# Minibinder design against a Desulfovibrionaceae RelE/ParE family toxin

The target is a type II toxin-antitoxin system RelE/ParE family toxin from Desulfovibrionaceae.

Target sequence: MKILYWVGDAKENLREFRGTVQDEAGTTLRKIQYGQTPVSACPLNNLAKGVTGVYELKIDHDKETYRVVYVAKLAKGVYVLHAFLKKSKSGIGIPPKDKDIILRRYKMARQHDGA

Starting binder sequence: SPETEAFFSDDNPDFISLNKKPSEEEKKKLDKYIDELIKSGKLKKLSEKARKILRAIFSDFFSLTGNKEERLENFRKYIFSEENKELILELIAQ

Predicted complex (target, then binder):
Amino acid sequence: MKILYWVGDAKENLREFRGTVQDEAGTTLRKIQYGQTPVSACPLNNLAKGVTGVYELKIDHDKETYRVVYVAKLAKGVYVLHAFLKKSKSGIGIPPKDKDIILRRYKMARQHDGA
Amino acid sequence: SPETEAFFSDDNPDFISLNKKPSEEEKKKLDKYIDELIKSGKLKKLSEKARKILRAIFSDFFSLTGNKEERLENFRKYIFSEENKELILELIAQ
């Protein structure tokens, strides 16, 4: 079973979500620690040049979609980079604030892993 | 649920938090550095919202191991890199 690394305030952000969202996230992250790729996980392919292996979990509750972004292909374990609510009116793609967080924490995860 | 509380507990042996935070001294050094960038023309004058964004970016780089010079240098490299430049300008234009 892989170690799970919480990068920055990713855990605190996830802990602020509704309890049912936290329950689903915890169950799913545990599966990822065992090496699974859940059906709710989608790759994030358009973040930046050379950024690979980043996935997001989509967790629906009512008309809201919660996102948990992680990297699981690094040698030391699973790195949870960010968790956020994507509002239905935010348009297509990842909002700039969340994209900034994901990109810099991806770099932090790679530095920590030695990749 | 009790299972969820156990999973997210700070005592959970299966995870490690990479969330080291800057001291008040280090926060002051960042604010001074931002002021210097504005005075030199490398940054526009910033709203308080934009300053909060830059502080959040710096706080994330503080989670990396290393000396304080590396943390400021990593922050500088990130905000001025060609890869991130347009994104950062968009974020701080608020």

All structures and binding effects described here are predicted by computation, and none is measured experimentally.

1. The first variant applies p.Glu3Leu and p.Phe15Tyr to the starting binder. Glu3 has no stable target contact, while Phe15, on the binder's strand, rests against target Leu4, Trp6 and Lys11. The pair is predicted to boost binding and becomes the parent sequence. Tyr15 keeps Leu4, trades its other partners for target Gln33 and hydrogen-bonds to it, while Leu3 stays unengaged. The added hydroxyl plausibly suits this partly polar site, although neither edit is tested alone.

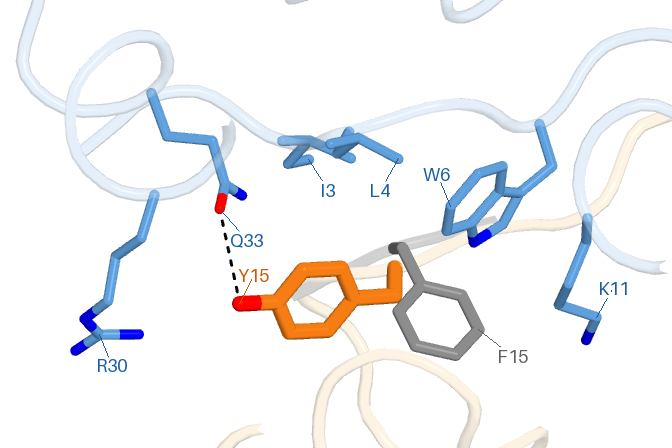
The p.Phe15Tyr edit near target Leu4, Trp6, Lys11 and Gln33, with the old side chain gray, the new one orange and target residues blue. Only one of the repeated predictions is pictured each time, with dashes for its possible hydrogen bonds; the description keeps to bonds found in a majority of the models.

2. Next come p.Phe8Trp and p.Glu90Asp. Phe8, in the binder's first helix, nestles among target Trp6, Lys11, Leu14, Arg15 and Gln22, and Glu90 touches target Pro96. This variant is expected to reduce affinity and is dropped. Trp8 keeps the same neighbors, but the shorter Asp90 no longer reaches Pro96, and hydrogen bonds from binder Thr4 and Ser17 disappear. The larger ring may nudge its surroundings, or the lost reach may matter.

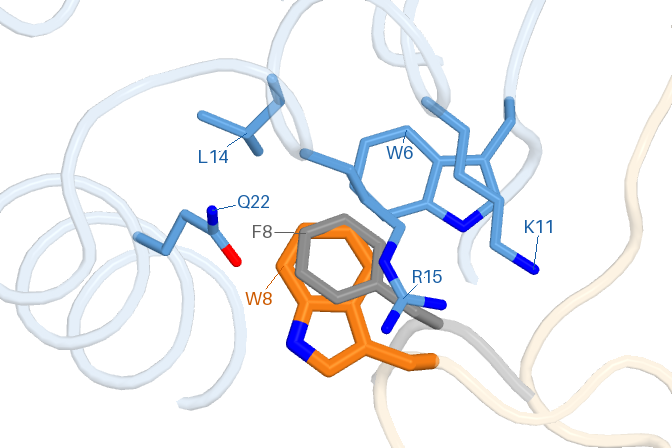
The p.Phe8Trp edit among target Trp6, Lys11, Leu14, Arg15 and Gln22.

3. The edits p.Phe7Met and p.Lys77Asp replace a first-helix ring lying against target Trp6, Gly26 and Leu29, and a lysine with no steady partner. Together they are expected to enhance affinity, giving a new parent sequence. Met7 exchanges Leu29 for target Leu14 and adds a backbone hydrogen bond to Trp6, while binder Leu3 settles onto target Gly26 and Thr27. A flexible hydrophobic chain may fit better than a rigid ring, though Asp77 could contribute without touching the target.

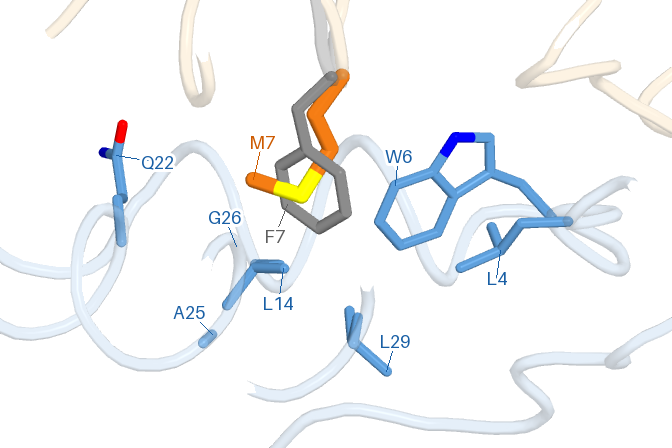
The p.Phe7Met edit near target Trp6, Leu14, Gly26 and Leu29.

4. This variant combines p.Asn67Ser, in a loop that makes no contact here, with p.Leu87Ile in the binder's last helix, where Leu87 covers target Pro96, Lys99 and Asp100. It is predicted to diminish binding, so the parent sequence stands. Ile87 misses Pro96, and binder Ile57 and Phe61 lose some packing. Isoleucine branches closer to the backbone than leucine, which may seat this helix less well.

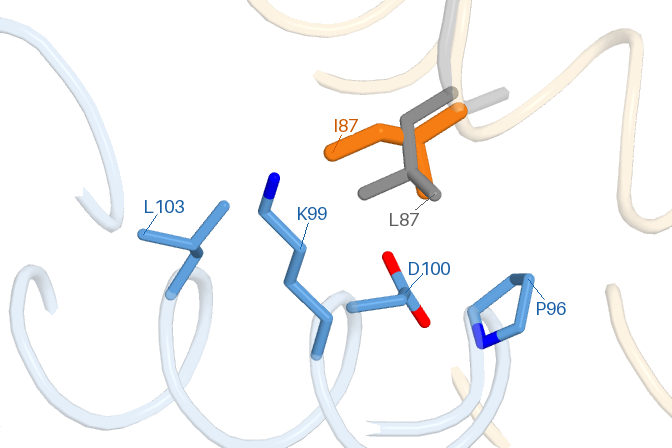
The p.Leu87Ile edit beside target Pro96, Lys99 and Asp100.

5. Both p.Lys32Glu and p.Phe58Leu alter binder helix residues that have no lasting target contact. Affinity is expected to be greatly reduced, and the pair is discarded. Neither replacement reaches the target, yet binder Phe8, Ile57 and Asp60 each lose packing. Phe58 might support the helix that presents Ile57 and Asp60, so shrinking it could act indirectly.

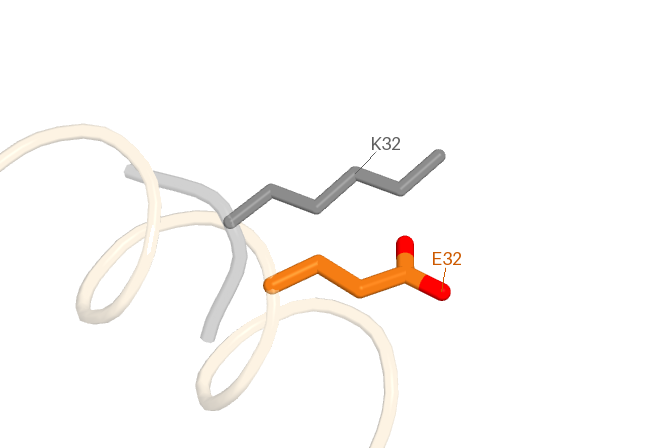
The p.Lys32Glu edit, with the old binder overlaid on the new pose and no target residue near enough to show.

6. Here p.Leu72Lys, at a fourth-helix position without target partners, accompanies p.Leu87Ile, at the leucine on target Pro96, Lys99 and Asp100. The combination is predicted to diminish binding and is not kept. Ile87 shifts to target Lys97, Asp100 and Ile101. Binder Glu83 gains a salt bridge to target Lys107, but binder Ile57 lets go of target Asp100 and Arg104, and a backbone bond from binder Leu18 breaks. The rearrangement apparently costs more than it returns.

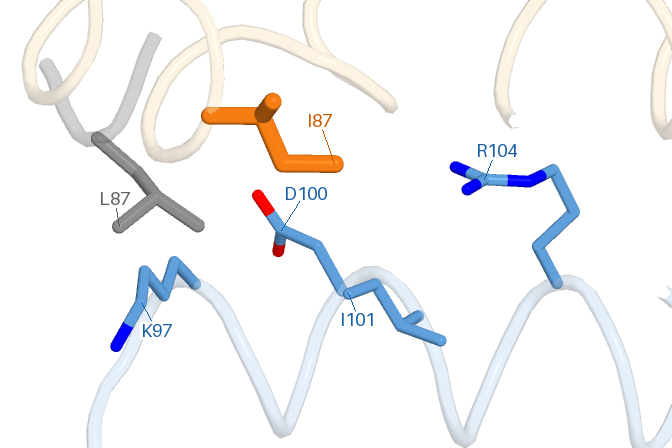
The p.Leu87Ile edit near target Lys97, Asp100 and Ile101, with the old binder overlaid on the new pose.

7. The edit p.Lys27Leu, at a noncontacting site in the binder's second helix, is paired with p.Leu87Ile on the target's Pro96, Lys99 and Asp100 patch. A reduction in affinity is expected, leaving the parent sequence unchanged. Leu27 touches no target residue and Ile87 loses Pro96. Binder Asn74 and Tyr78 also shed contacts, suggesting a looser fit along this target helix.

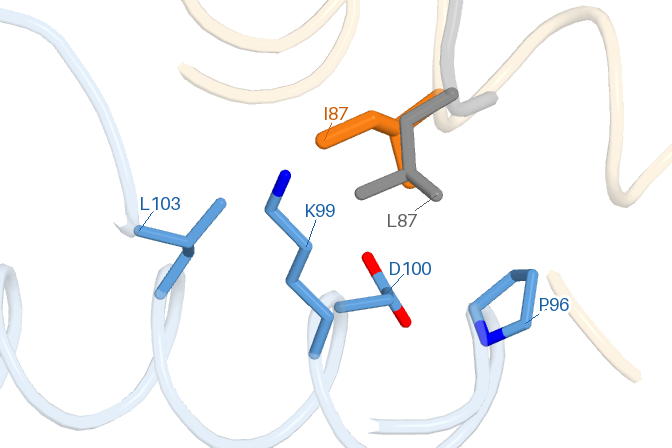
The p.Leu87Ile edit with target Pro96, Lys99, Asp100 and Leu103.

8. The edits p.Asp14Gly and p.Asp60Leu replace acidic binder residues. Asp14 touches target Met1 and forms a salt bridge with Arg30, while Asp60 bridges to target Arg104 and Arg105 and touches Met108. The variant is predicted to diminish binding sharply and is set aside. The pose shifts, Gly14 retains only backbone bonds to target Leu4 and Gln33, and Leu60 disengages. Losing the charges that complement these arginines is the likely cause, though each site's share is unknown.

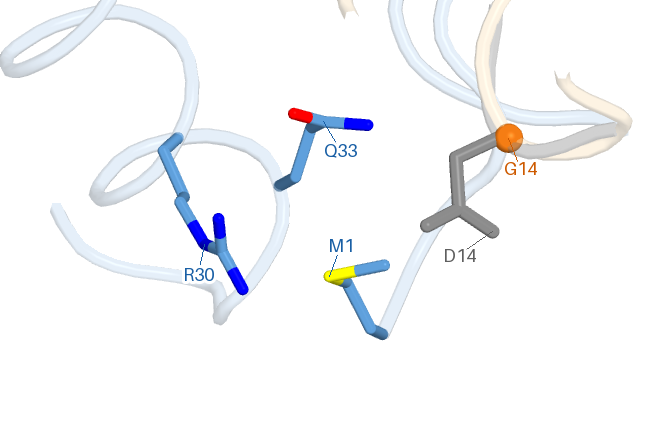
The p.Asp14Gly edit near target Met1, Arg30 and Gln33.

9. In this variant, p.Pro13Ile changes a loop residue that grazes target Ile3, and p.Leu87Tyr changes the leucine against target Pro96, Lys99 and Asp100. A large reduction in affinity is expected, and neither edit is retained. Ile13 still only brushes Ile3, Tyr87 holds Asp100 alone, and binder Ile57, Phe61 and Asn74 lose contacts. The ring may fit poorly here, and removing proline may also loosen the loop.

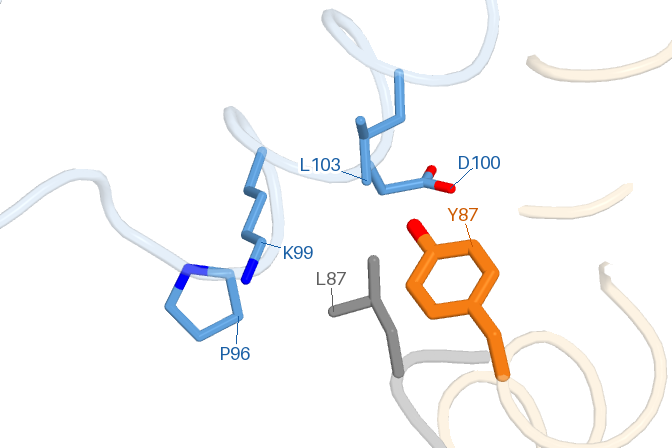
The p.Leu87Tyr edit beside target Pro96, Lys99 and Asp100.

10. The edits p.Lys27Leu and p.Lys29Glu replace second-helix lysines, neither in steady contact with the target. They are predicted to boost binding substantially, and this becomes the parent sequence. The new residues also stay off the target. Binder Lys21 gains a salt bridge to target Asp9, while binder Leu18 leaves target Tyr79. These small changes hardly explain the gain, but a steadier helix or less positive charge near a basic target might.

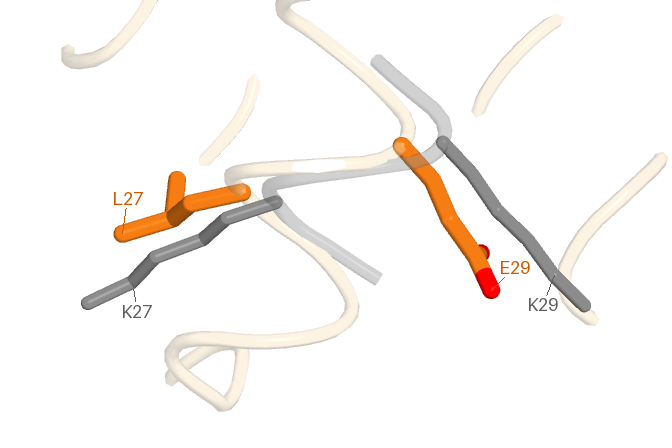
The p.Lys27Leu and p.Lys29Glu edits, with no target residue near enough to show.

11. Two binder loop residues without target partners change in p.Leu46Val and p.Asn67Ser. Predicted binding is essentially unchanged, and the parent sequence stays. No contacts appear or vanish, so these loops seem to tolerate modest substitutions. That casts suspicion on p.Leu87Ile in variant 4.

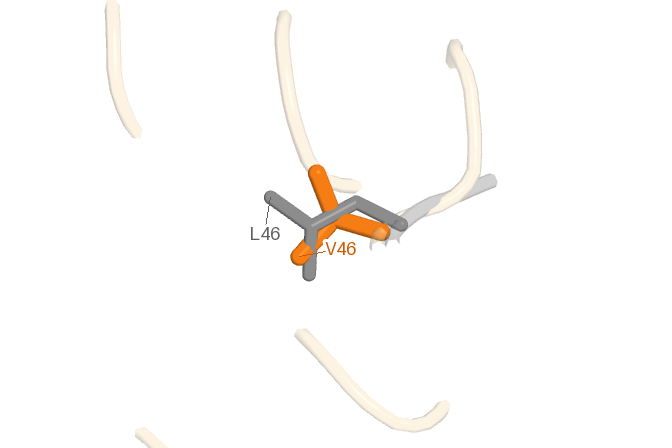
The p.Leu46Val edit, with no target residue in range.

12. This variant joins p.Lys45Pro, at a noncontacting loop position, to p.Leu87Ile, where leucine meets target Pro96, Lys99 and Asp100. It is expected to reduce affinity markedly and goes no further. Ile87 keeps all those partners this time, and binder Leu18 regains target Tyr79, so the contacts do not account for the loss. Proline may strain the loop.

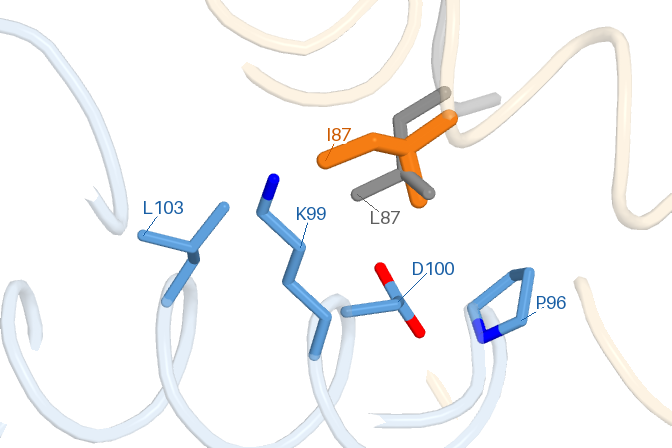
The p.Leu87Ile edit against target Pro96, Lys99 and Asp100.

13. Next, p.Glu26Ile alters a second-helix residue clear of the target, while p.Leu87Ile again replaces the side chain on target Pro96, Lys99 and Asp100. Binding is predicted to diminish, and the parent sequence is kept. Ile26 finds no partner, Ile87 loses Pro96, and binder Ile57 loses target Asp100. The resemblance to variant 4 suggests the same imperfect fit.

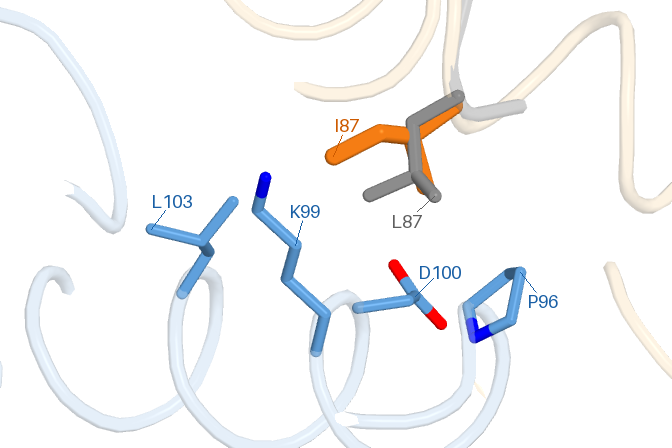
The p.Leu87Ile edit near target Pro96, Lys99, Asp100 and Leu103.

14. The edit p.Ala50Gly, at a third-helix position with no target contact, comes with p.Leu87Ile at the target's Pro96, Lys99 and Asp100 patch. The pair is expected to reduce affinity steeply and is dropped. Ile87 releases Pro96, binder Ile57 leaves target Asp100, and binder Tyr78 leaves target Leu103. Glycine tends to destabilize helices, which could compound a poor fit at position 87.

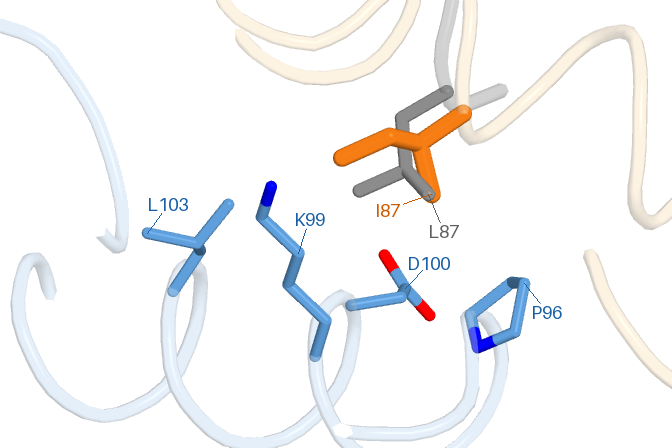
The p.Leu87Ile edit alongside target Pro96, Lys99, Asp100 and Leu103.

15. Here the edits are p.Met7Tyr and p.Asp60Gln. Met7 lies against target Trp6, Leu14 and Gly26, and Asp60 pairs with target Arg104 and Arg105, although it also sits near the like-charged target Asp9. Binding is predicted to diminish greatly, so both edits are discarded. Tyr7 hydrogen-bonds to the Gly26 backbone but stops packing against Trp6 and Leu14. Gln60 keeps only target Met108, and binder Asp14 loses its bridge to target Arg30. Any relief of repulsion seems outweighed by lost packing and charge pairing.

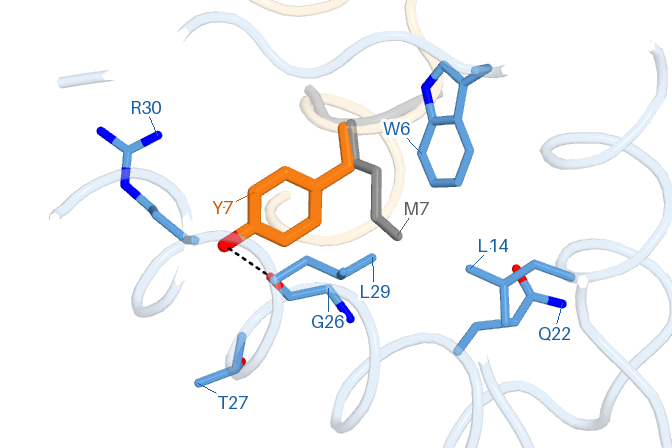
The p.Met7Tyr edit near target Trp6, Leu14 and Gly26.

16. The edits p.Lys32Glu and p.Leu72Lys revisit binder helix positions without steady target contacts. Affinity is expected to stay about level, and the parent sequence remains. Binder Asn19 gains hydrogen bonds to target Gly8 and Glu12 as binder Lys21 loses target Asp9, perhaps an even trade. This points toward p.Phe58Leu in variant 5 and p.Leu87Ile in variant 6, although those had an earlier parent sequence.

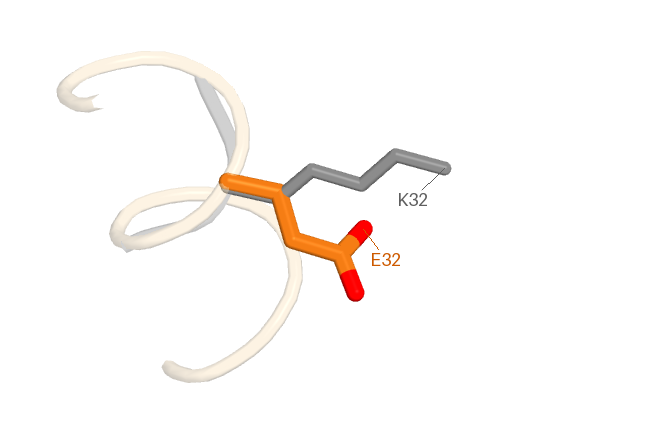
The p.Lys32Glu edit, with no target residue close enough to draw.

17. This variant carries p.Glu83Lys and p.Leu87Ala. Glu83, in a binder loop, touches target Lys49 and hydrogen-bonds to its backbone, while Leu87 covers target Pro96, Lys99 and Asp100. The edits are predicted to diminish binding and are not carried forward. Lys83 disengages, Ala87 loses Lys99, and bonds from binder Ser17, Leu18 and Lys21 disappear. Lysine may be repelled by Lys49, and alanine probably covers too little surface.

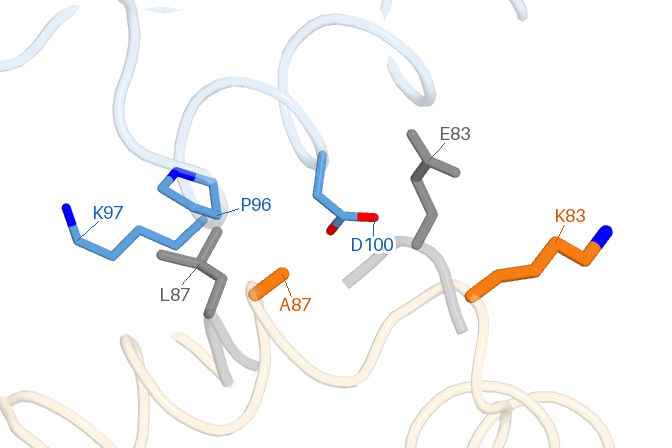
The p.Leu87Ala and p.Glu83Lys edits with target Pro96, Lys97 and Asp100, and the old binder overlaid on the new pose.

18. The edits p.Met7Glu and p.Glu83Leu replace the methionine against target Trp6, Leu14 and Gly26 and the glutamate bonded to target Lys49. Reduced affinity is expected, and the parent sequence holds. Glu7 keeps Gly26 and the backbone bond to Trp6 but loses the other packing, while Leu83 touches Lys49 without a hydrogen bond. Salt bridges from binder Asp14 and Lys21 also go. A charge likely suits the hydrophobic site at position 7 poorly.

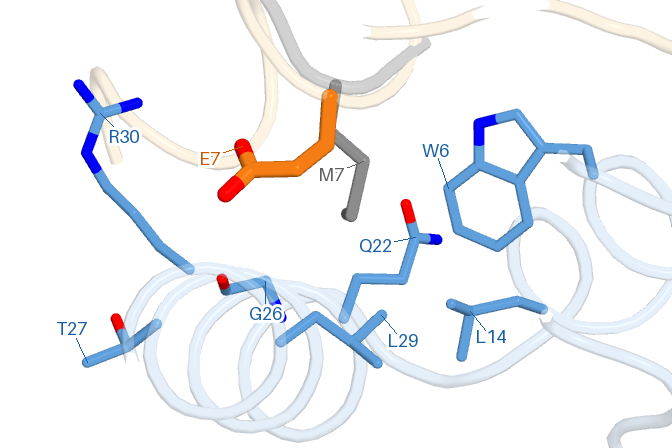
The p.Met7Glu edit near target Trp6, Leu14 and Gly26.

The best design overall is variant 10, which is predicted to bind far better than the starting binder, with a confidently modelled interface. It carries p.Glu3Leu, p.Phe7Met, p.Phe15Tyr, p.Lys27Leu, p.Lys29Glu and p.Lys77Asp.

Final binder sequence: SPLTEAMFSDDNPDYISLNKKPSEEELKELDKYIDELIKSGKLKKLSEKARKILRAIFSDFFSLTGNKEERLENFRDYIFSEENKELILELIAQ

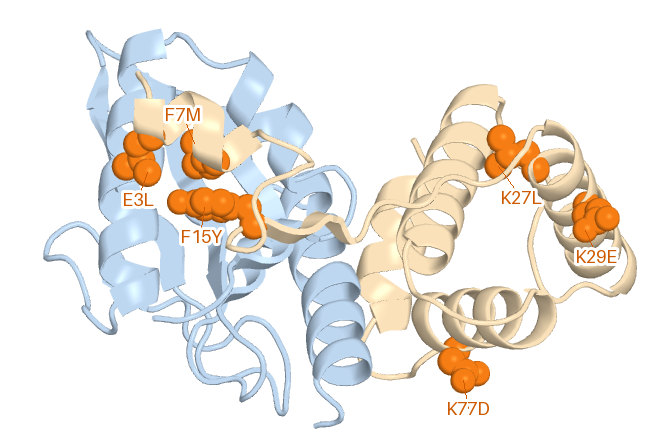
The final complex, with the target pale blue, the binder pale orange and side chains that differ from the start as orange spheres.

The predictions favor a binder that pairs its backbone with target Leu4, Trp6 and Gly8 through Asp14, Ile16 and Leu18. Beside that strand, they favor a flexible hydrophobic Met7 against target Trp6 and Leu14, Phe8 next to it, and Leu3 over target Gly26 and Thr27. Binder Tyr15 supplies both a ring for target Leu4 and hydrogen bonds to target Arg30 and Gln33.

Acidic side chains are favored at binder position 14, facing target Arg30, at 60, facing target Arg104 and Arg105, and at 83, by target Lys49. Binder Ile57, Phe61 and Tyr78 cover the target helix around Arg104, and leucine is the preferred residue at 87, over target Pro96, Lys99 and Asp100. Away from the interface, replacing binder Lys27 and Lys29 with leucine and glutamate gives the largest predicted gain.

Because edits always come in pairs, individual blame remains an inference. Still, the predictions argue against removing those acids, against tryptophan at binder position 8, tyrosine or glutamate at 7, and isoleucine, tyrosine or alanine at 87. They also disfavor edits that may unsettle the binder's fold, such as shrinking Phe58 or introducing proline at 45 or glycine at 50.